A glutamate on one of the target's helices is the landmark of this site: both a serine and an arginine of the starting binder reach for it. The target is a bacterial addiction module antidote protein of the HigA family, and the design is a 79-residue minibinder.

Target sequence: MKKKLLNVHPGELLREEFLTPLGITAYRLAKGARLPHQRVNEILKERRGITAETDLHLCAYLGLEPGYWLRAQLAYDLREAINTIGPKVKASIKPLQAA

Starting binder: MIKASKEFKEFVKKLIEKYEKAIGFISDGSSPRGLYFYIYINFVGYQKFEEELADLYEEIKKKKNLKEAIKYLEKLVKQ

This is the structural model for those sequences.
Amino acid sequence: MKKKLLNVHPGELLREEFLTPLGITAYRLAKGARLPHQRVNEILKERRGITAETDLHLCAYLGLEPGYWLRAQLAYDLREAINTIGPKVKASIKPLQAA
Amino acid sequence: MIKASKEFKEFVKKLIEKYEKAIGFISDGSSPRGLYFYIYINFVGYQKFEEELADLYEEIKKKKNLKEAIKYLEKLVKQ
Repeated sequence: MKKKLLNVHPGELLREEFLTPLGITAYRLAKGARLPHQRVNEILKERRGITAETDLHLCAYLGLEPGYWLRAQLAYDLREAINTIGPKVKASIKPLQAA
Repeated sequence: MIKASKEFKEFVKKLIEKYEKAIGFISDGSSPRGLYFYIYINFVGYQKFEEELADLYEEIKKKKNLKEAIKYLEKLVKQ
């Protein structure tokens, strides 16, 4: 079988690698990061992606450099697209050719 | 030890130095998986490193704890 890159939703990353080890509830995260509780819950349930605004709030609260969650979101979205439509897109579209 | 280009190793070296300075992530029970994904998300869009990243994940997921994962990465970047 071919090796496959693991694709982890930013909500799973936030939940499993930050909140659980740090003992922080979703409520405490939402309050501390000044984010709507519903938005935080939807991210943690993997039903919502992370925008630039949300990235800044999460990074400020968790002590991360701005862009951490945007990179995680980009990594997830790009890998999902590659895994689903990537071969078809590559096979059906030719690169732009100069003149 | 995975086979990795010098360019890949140089990027990883810089990332683990920054990772160790991040509050609350490394020292409070972070996992080998968390360390790997910190590295992985900084390579988004660099398709030339995908095999190295996949190979790295397979080795990192075998590590018992964060210390062993960090030791593996430190050894990797010195070669």

The structures here are computed, so read every effect on binding as a prediction rather than a measurement. Each mutant is built on, and compared with, the best design so far, which I'll call the baseline.

R33→E comes out with lower predicted affinity than the starting baseline. Binder R33, in helix 3, forms salt bridges with target E12 and E17, while the mutant has no reliably placed complex. The likely cause is repulsion from putting an acid against an acidic patch.

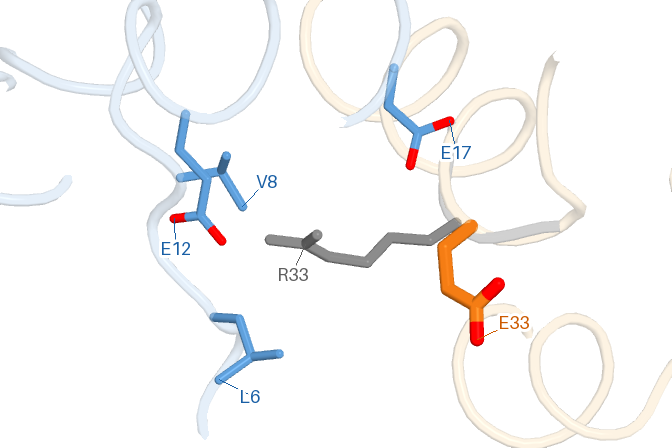
R33→E near target L6, V8, E12 and E17, with the old side chain gray, the new one orange and target residues blue. Each close-up shows one of several predicted models, with close polar atoms joined by dashes; the text goes by what most predictions agree on, which may be fewer bonds.

The binder is next altered by G24→S/Y40→F, and its predicted grip loosens. Loop residue G24 has no steady contact, and Y40 in helix 3 lies against target L5 and A75. The mutant's docking is uncertain, so I can't separate losing a flexible glycine from losing a hydroxyl.

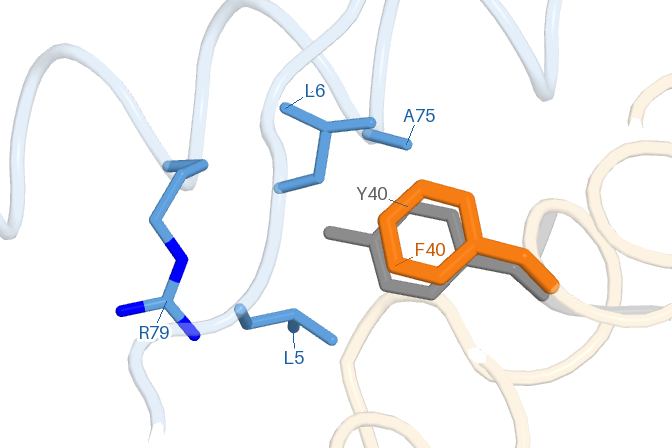
Y40→F with target L5, L6, A75 and R79.

For F25→H, modeled binding is about unchanged, and the baseline stays. Neither ring at this helix 2 position touches the target steadily, which probably explains the indifference.

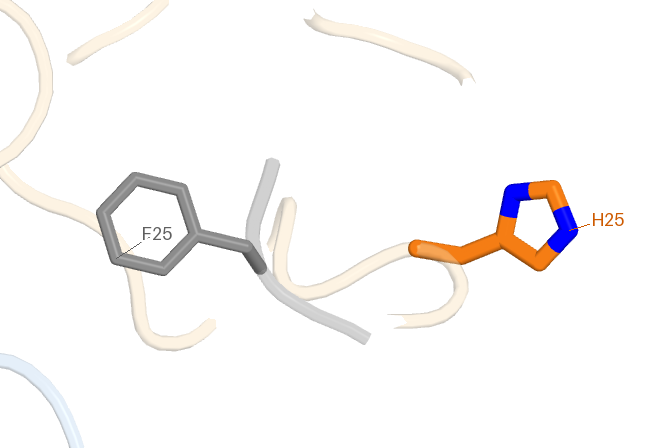
F25→H, with the old binder laid onto the new pose.

With V44→L in place, predicted binding falls. The binder's loop valine rests on target L74 and A75, but the leucine mutant finds no convincing placement. A longer side chain may not fit against that helix.

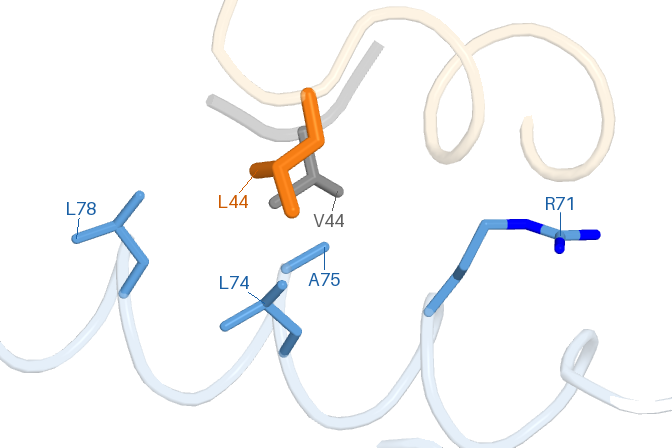
V44→L with target R71, L74, A75 and L78.

The modeled interface after G45→Y/A54→M/D55→Y is plausibly less stable. Beforehand, loop G45 grazes target L78, while in helix 4, A54 meets target L5 and D55 pairs with target K3. No dependable pose remains afterward. Added bulk or the lost charge could be responsible.

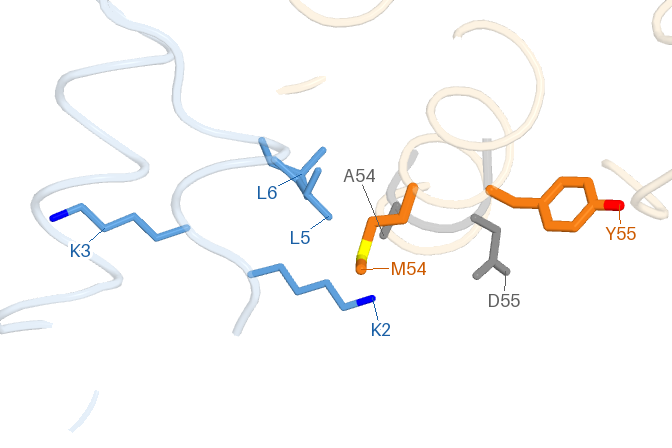
A54→M/D55→Y with target K2, K3, L5 and L6.

G34→N/E50→D comes out with improved predicted affinity and becomes the baseline. In helix 3, G34 only brushes target E17, whereas N34 hydrogen-bonds with it through backbone atoms on each side. In helix 4, the shorter D50 keeps the packing on target L5 and the salt bridge to target R79. Binder N42 also gains a hydrogen bond to target R71, and binder L53 reaches target L5. The bonding to E17 is a tempting explanation, but neither edit is tested alone.

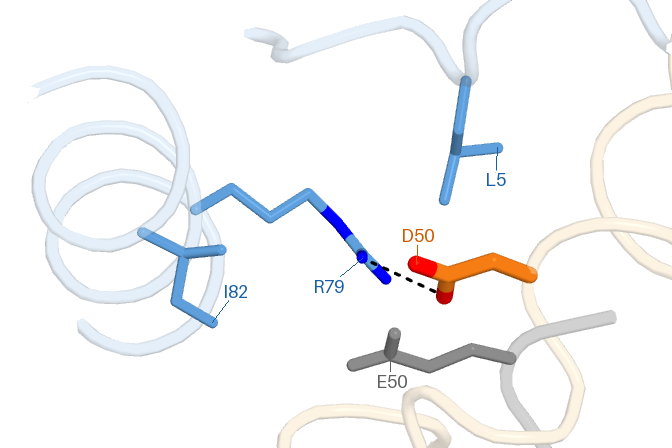
E50→D with target L5, R79 and I82.

Altering the binder by S27→A/N42→M leaves its predicted grip about as it was, and neither edit is kept. Position 27 in helix 2 stays off the target. Position 42 in helix 3 trades its hydrogen bond to target R71 for packing on that residue, perhaps an even exchange.

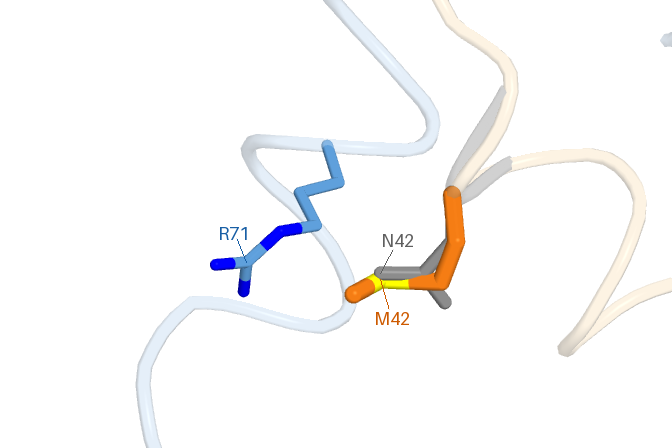
N42→M beside target R71.

For F25→R/D50→L/L53→I, computed binding deteriorates sharply. In this baseline, binder F25 lies on target F18, L22 and L62, whereas arginine only skims target Y61, L62 and G63. Binder L50 and I53 still meet target L5, but the salt bridge to target R79 is gone, and binder Y40, Q47 and A54 lose contacts too. Putting charge on a greasy patch and removing it from an ion pair could both hurt.

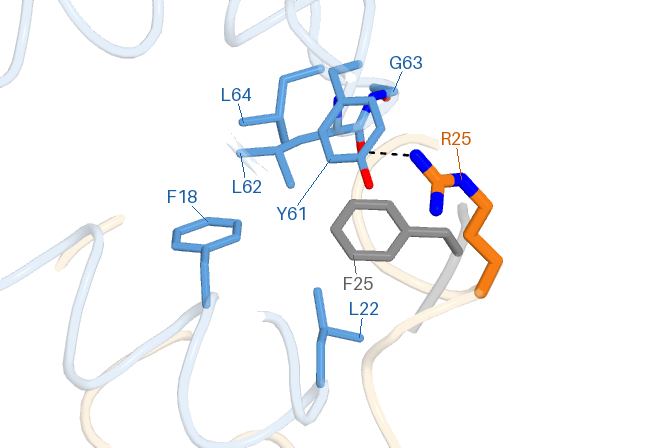
F25→R with target F18, L22, Y61, L62, G63 and L64.

With I26→L/Y40→Q/K71→E in place, predicted binding rises, and all three edits carry forward. Unlike the isoleucine, L26 in helix 2 settles onto target F18 and L22. Binder Q40 keeps the tyrosine's contact with target L5 and its hydrogen bond to the target L6 backbone, but gives up L6 packing and contact with target R79. Binder A54 leaves target L5, and position 71 in helix 5 stays clear of the interface. The new hydrophobic contact may outweigh the losses.

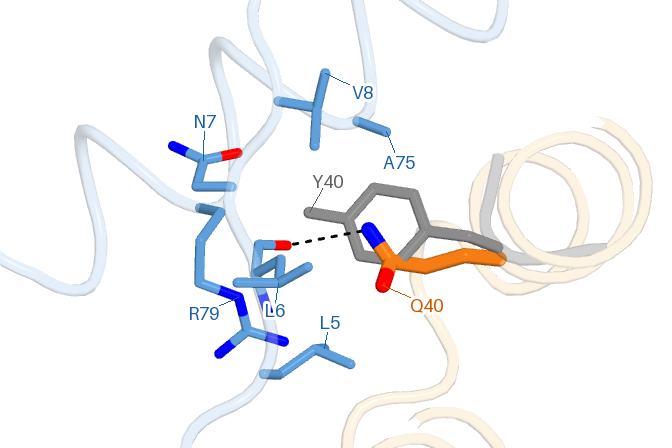
Y40→Q with target L5, L6, N7, V8, A75 and R79.

The interface after A22→F/Y38→L/L53→M is predicted to be far less stable. In helix 1, A22 hardly reaches the target, while F22 contacts target F18, L64 and Y68, and binder Y19 gains a hydrogen bond to target R71. In helix 3, L38 still meets target Y68. However, M53 nearly loses target L5, binder F25 leaves target L62 and G63, and binder L26 leaves target L22. The new ring may displace helix 2, though the other edits could matter as much.

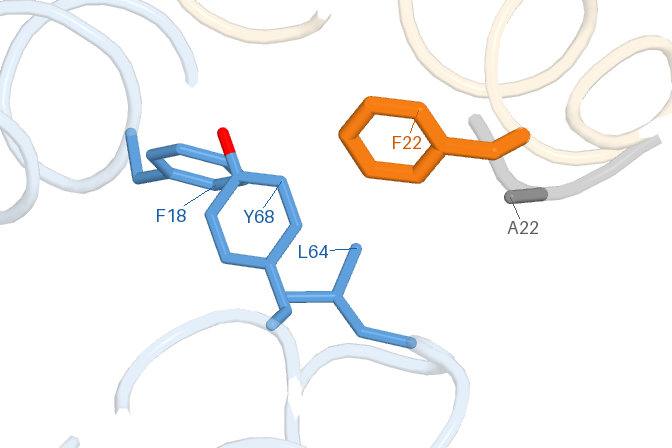
A22→F with target F18, L64 and Y68.

G29→F comes out ahead in predicted affinity and is the new baseline. The helix 2 glycine just grazes target P21, while phenylalanine lies against target L22. Covering that leucine seems to be worthwhile, even though binder F25 loses target L62 and G63.

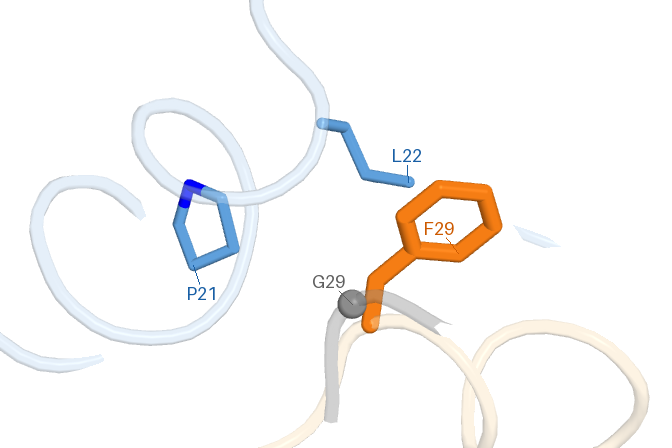
G29→F with target P21 and L22.

Alter the binder by F43→N and its modeled grip loosens. Neither residue at this helix 3 position has a steady target contact, yet binder I41 comes away from target R71. The phenylalanine may support the binder's own fold, but the contacts don't settle that.

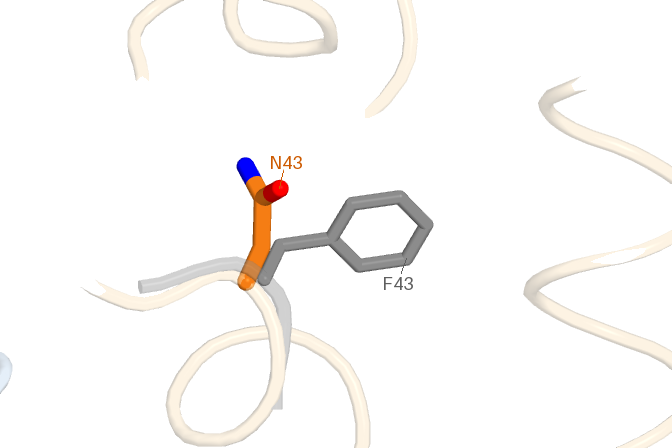
A close-up of F43→N.

For Y57→T, expected binding deteriorates greatly. The helix 4 tyrosine leans on target L6, and threonine manages only a glancing touch on target L5. Binder F37 also loses target L6, Q40 loses target L5, and N34 loses its bond to the target E17 backbone. The large ring apparently helps seat its neighbors.

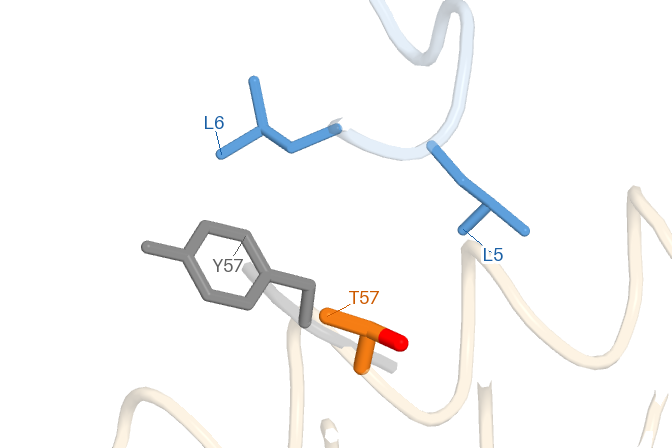
Y57→T with target L5 and L6.

With E20→P in place, predicted binding stays level, and the edit is not kept. Proline often disrupts helices, but this helix 1 position has no steady target contact either way. Binder L26 picks up target L62 without evident benefit.

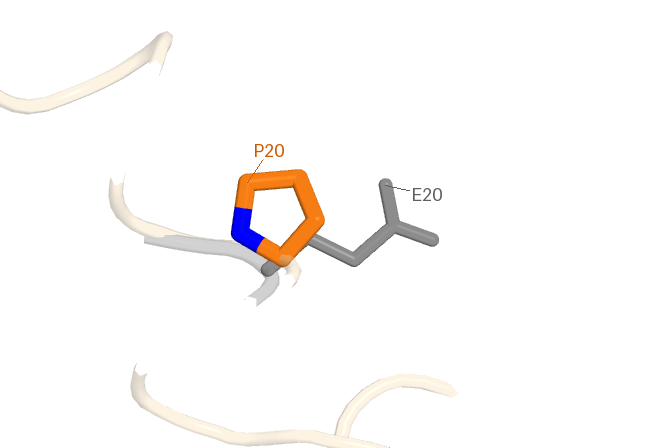
A close-up of E20→P.

The modeled interface after D28→E/S30→M/I41→M is plausibly more stable, so this becomes the baseline. Position 28 in helix 2 remains out of contact. Loop residue M30 reaches target F18 and L22, where serine had no steady partner. In helix 3, M41 keeps target Y68 and A72 but drops R71 and A75, and binder N34 and N42 give up some hydrogen bonding. I suspect the added nonpolar cover from M30 pays for this, though it isn't isolated.

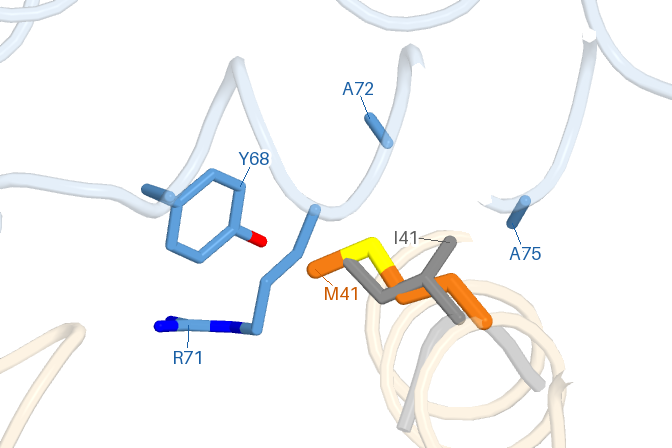
I41→M with target Y68, R71, A72 and A75.

L26→F/F29→N comes out with diminished predicted affinity. Both positions still touch target L22, and F26 adds target L62, but binder M30 loses target F18. The ring at 26 may crowd the methionine, and polar asparagine is probably a poorer partner for leucine.

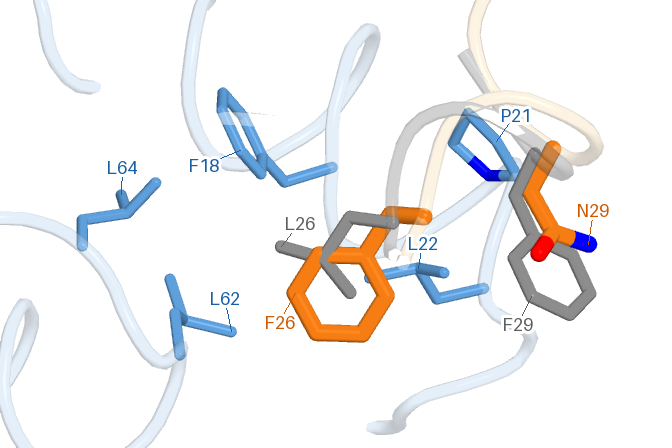
L26→F/F29→N with target F18, P21, L22, L62 and L64.

When the binder is altered by N34→S/M41→L/D55→N, its predicted grip loosens markedly. S34 has a backbone hydrogen bond to target E17 but lacks the asparagine's packing on target E17 and F18. L41 adds target R71 to its contacts, while neutral N55 forfeits the salt bridge to target K3. Binder I23, V44 and Q47 lose target F18, L78 and I82, respectively. The damage looks distributed, with no single edit clearly to blame.

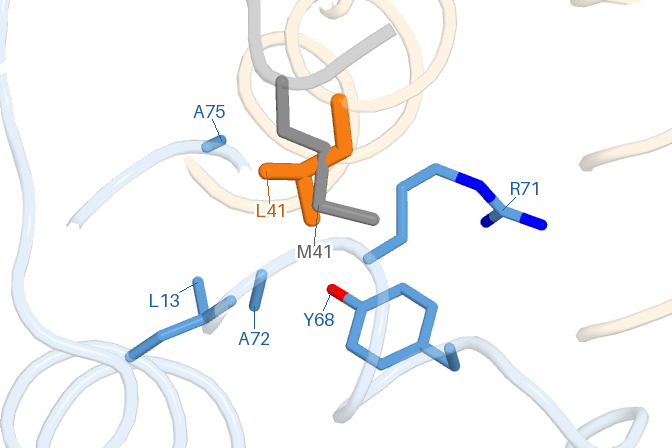
M41→L with target L13, Y68, R71, A72 and A75.

For R33→K/V44→M/D50→M, computed binding deteriorates badly. K33 stays positive but only brushes target E17, without arginine's bridges to target E12 and E17. M44 loses the valine's seat on target L74, A75 and L78. M50 touches target L5 and R79 but cannot form an ion pair. Charge alone may be insufficient at 33, where arginine's broad guanidinium can span neighboring acids.

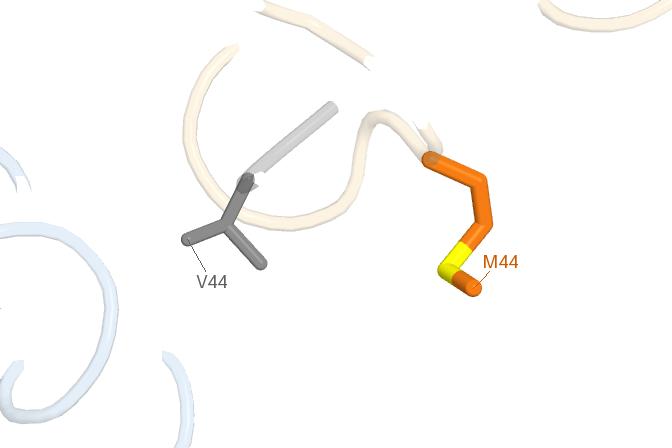
V44→M, with the old binder laid onto the new pose.

The interface after S31→R/F37→S/D55→Q is expected to be much less stable. In the baseline, loop S31 hydrogen-bonds to target E17, F37 in helix 3 covers target L6, V8 and L13, and D55 pairs with target K3. The mutant cannot be placed with confidence. An arginine near target acids sounds attractive, but any benefit may be swamped by losing the ring and the salt bridge.

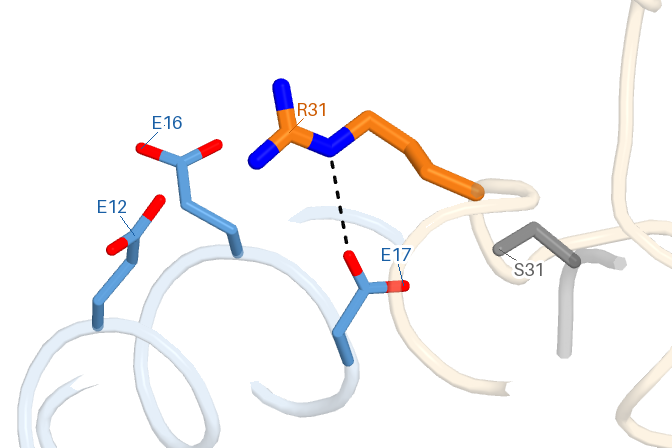
S31→R with target E12, E16 and E17.

The best design overall is the baseline carrying I26→L/D28→E/G29→F/S30→M/G34→N/Y40→Q/I41→M/E50→D/K71→E. It has a confidently modeled interface and is predicted to bind far better than the start.

Final binder: MIKASKEFKEFVKKLIEKYEKAIGFLSEFMSPRNLYFYIQMNFVGYQKFDEELADLYEEIKKKKNLKEAIEYLEKLVKQ

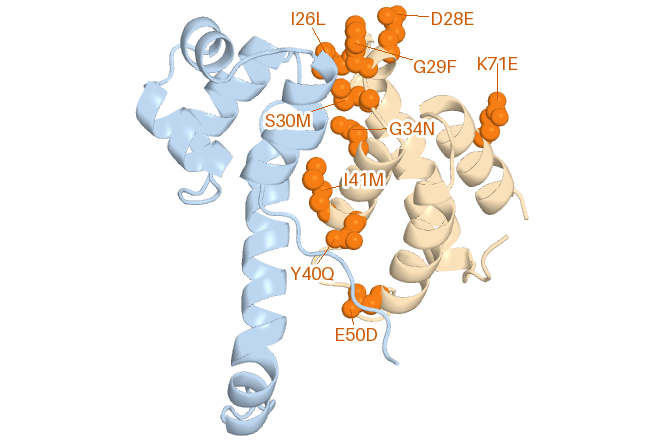
The whole final complex, with the target pale blue, the binder pale orange and side chains that differ from the start as orange spheres.

For this target, the predictions favor nonpolar cover over its F18 and L22, supplied by binder I23, L26, F29 and M30. They also favor aromatics at binder 37 and 57 against target L6, and a compact valine at 44 against target L74, A75 and L78. Binder Y38 and M41 cover target Y68, and binder L53 meets target L5.

Around that packing, the preferred polar partners are binder R33 for target E12 and E17, binder S31 and N34 for target E17, and binder Q40 for the target L6 backbone. Acids at binder 50 and 55 suit target R79 and K3. The models disfavor breaking those salt bridges, lengthening residue 44, or swapping the rings at 37, 43 and 57 for small polar groups. The evidence is cleanest at binder 29, 33, 43, 44 and 57, where single edits shift predicted binding, while the other preferences rest on combined edits or modeled contacts.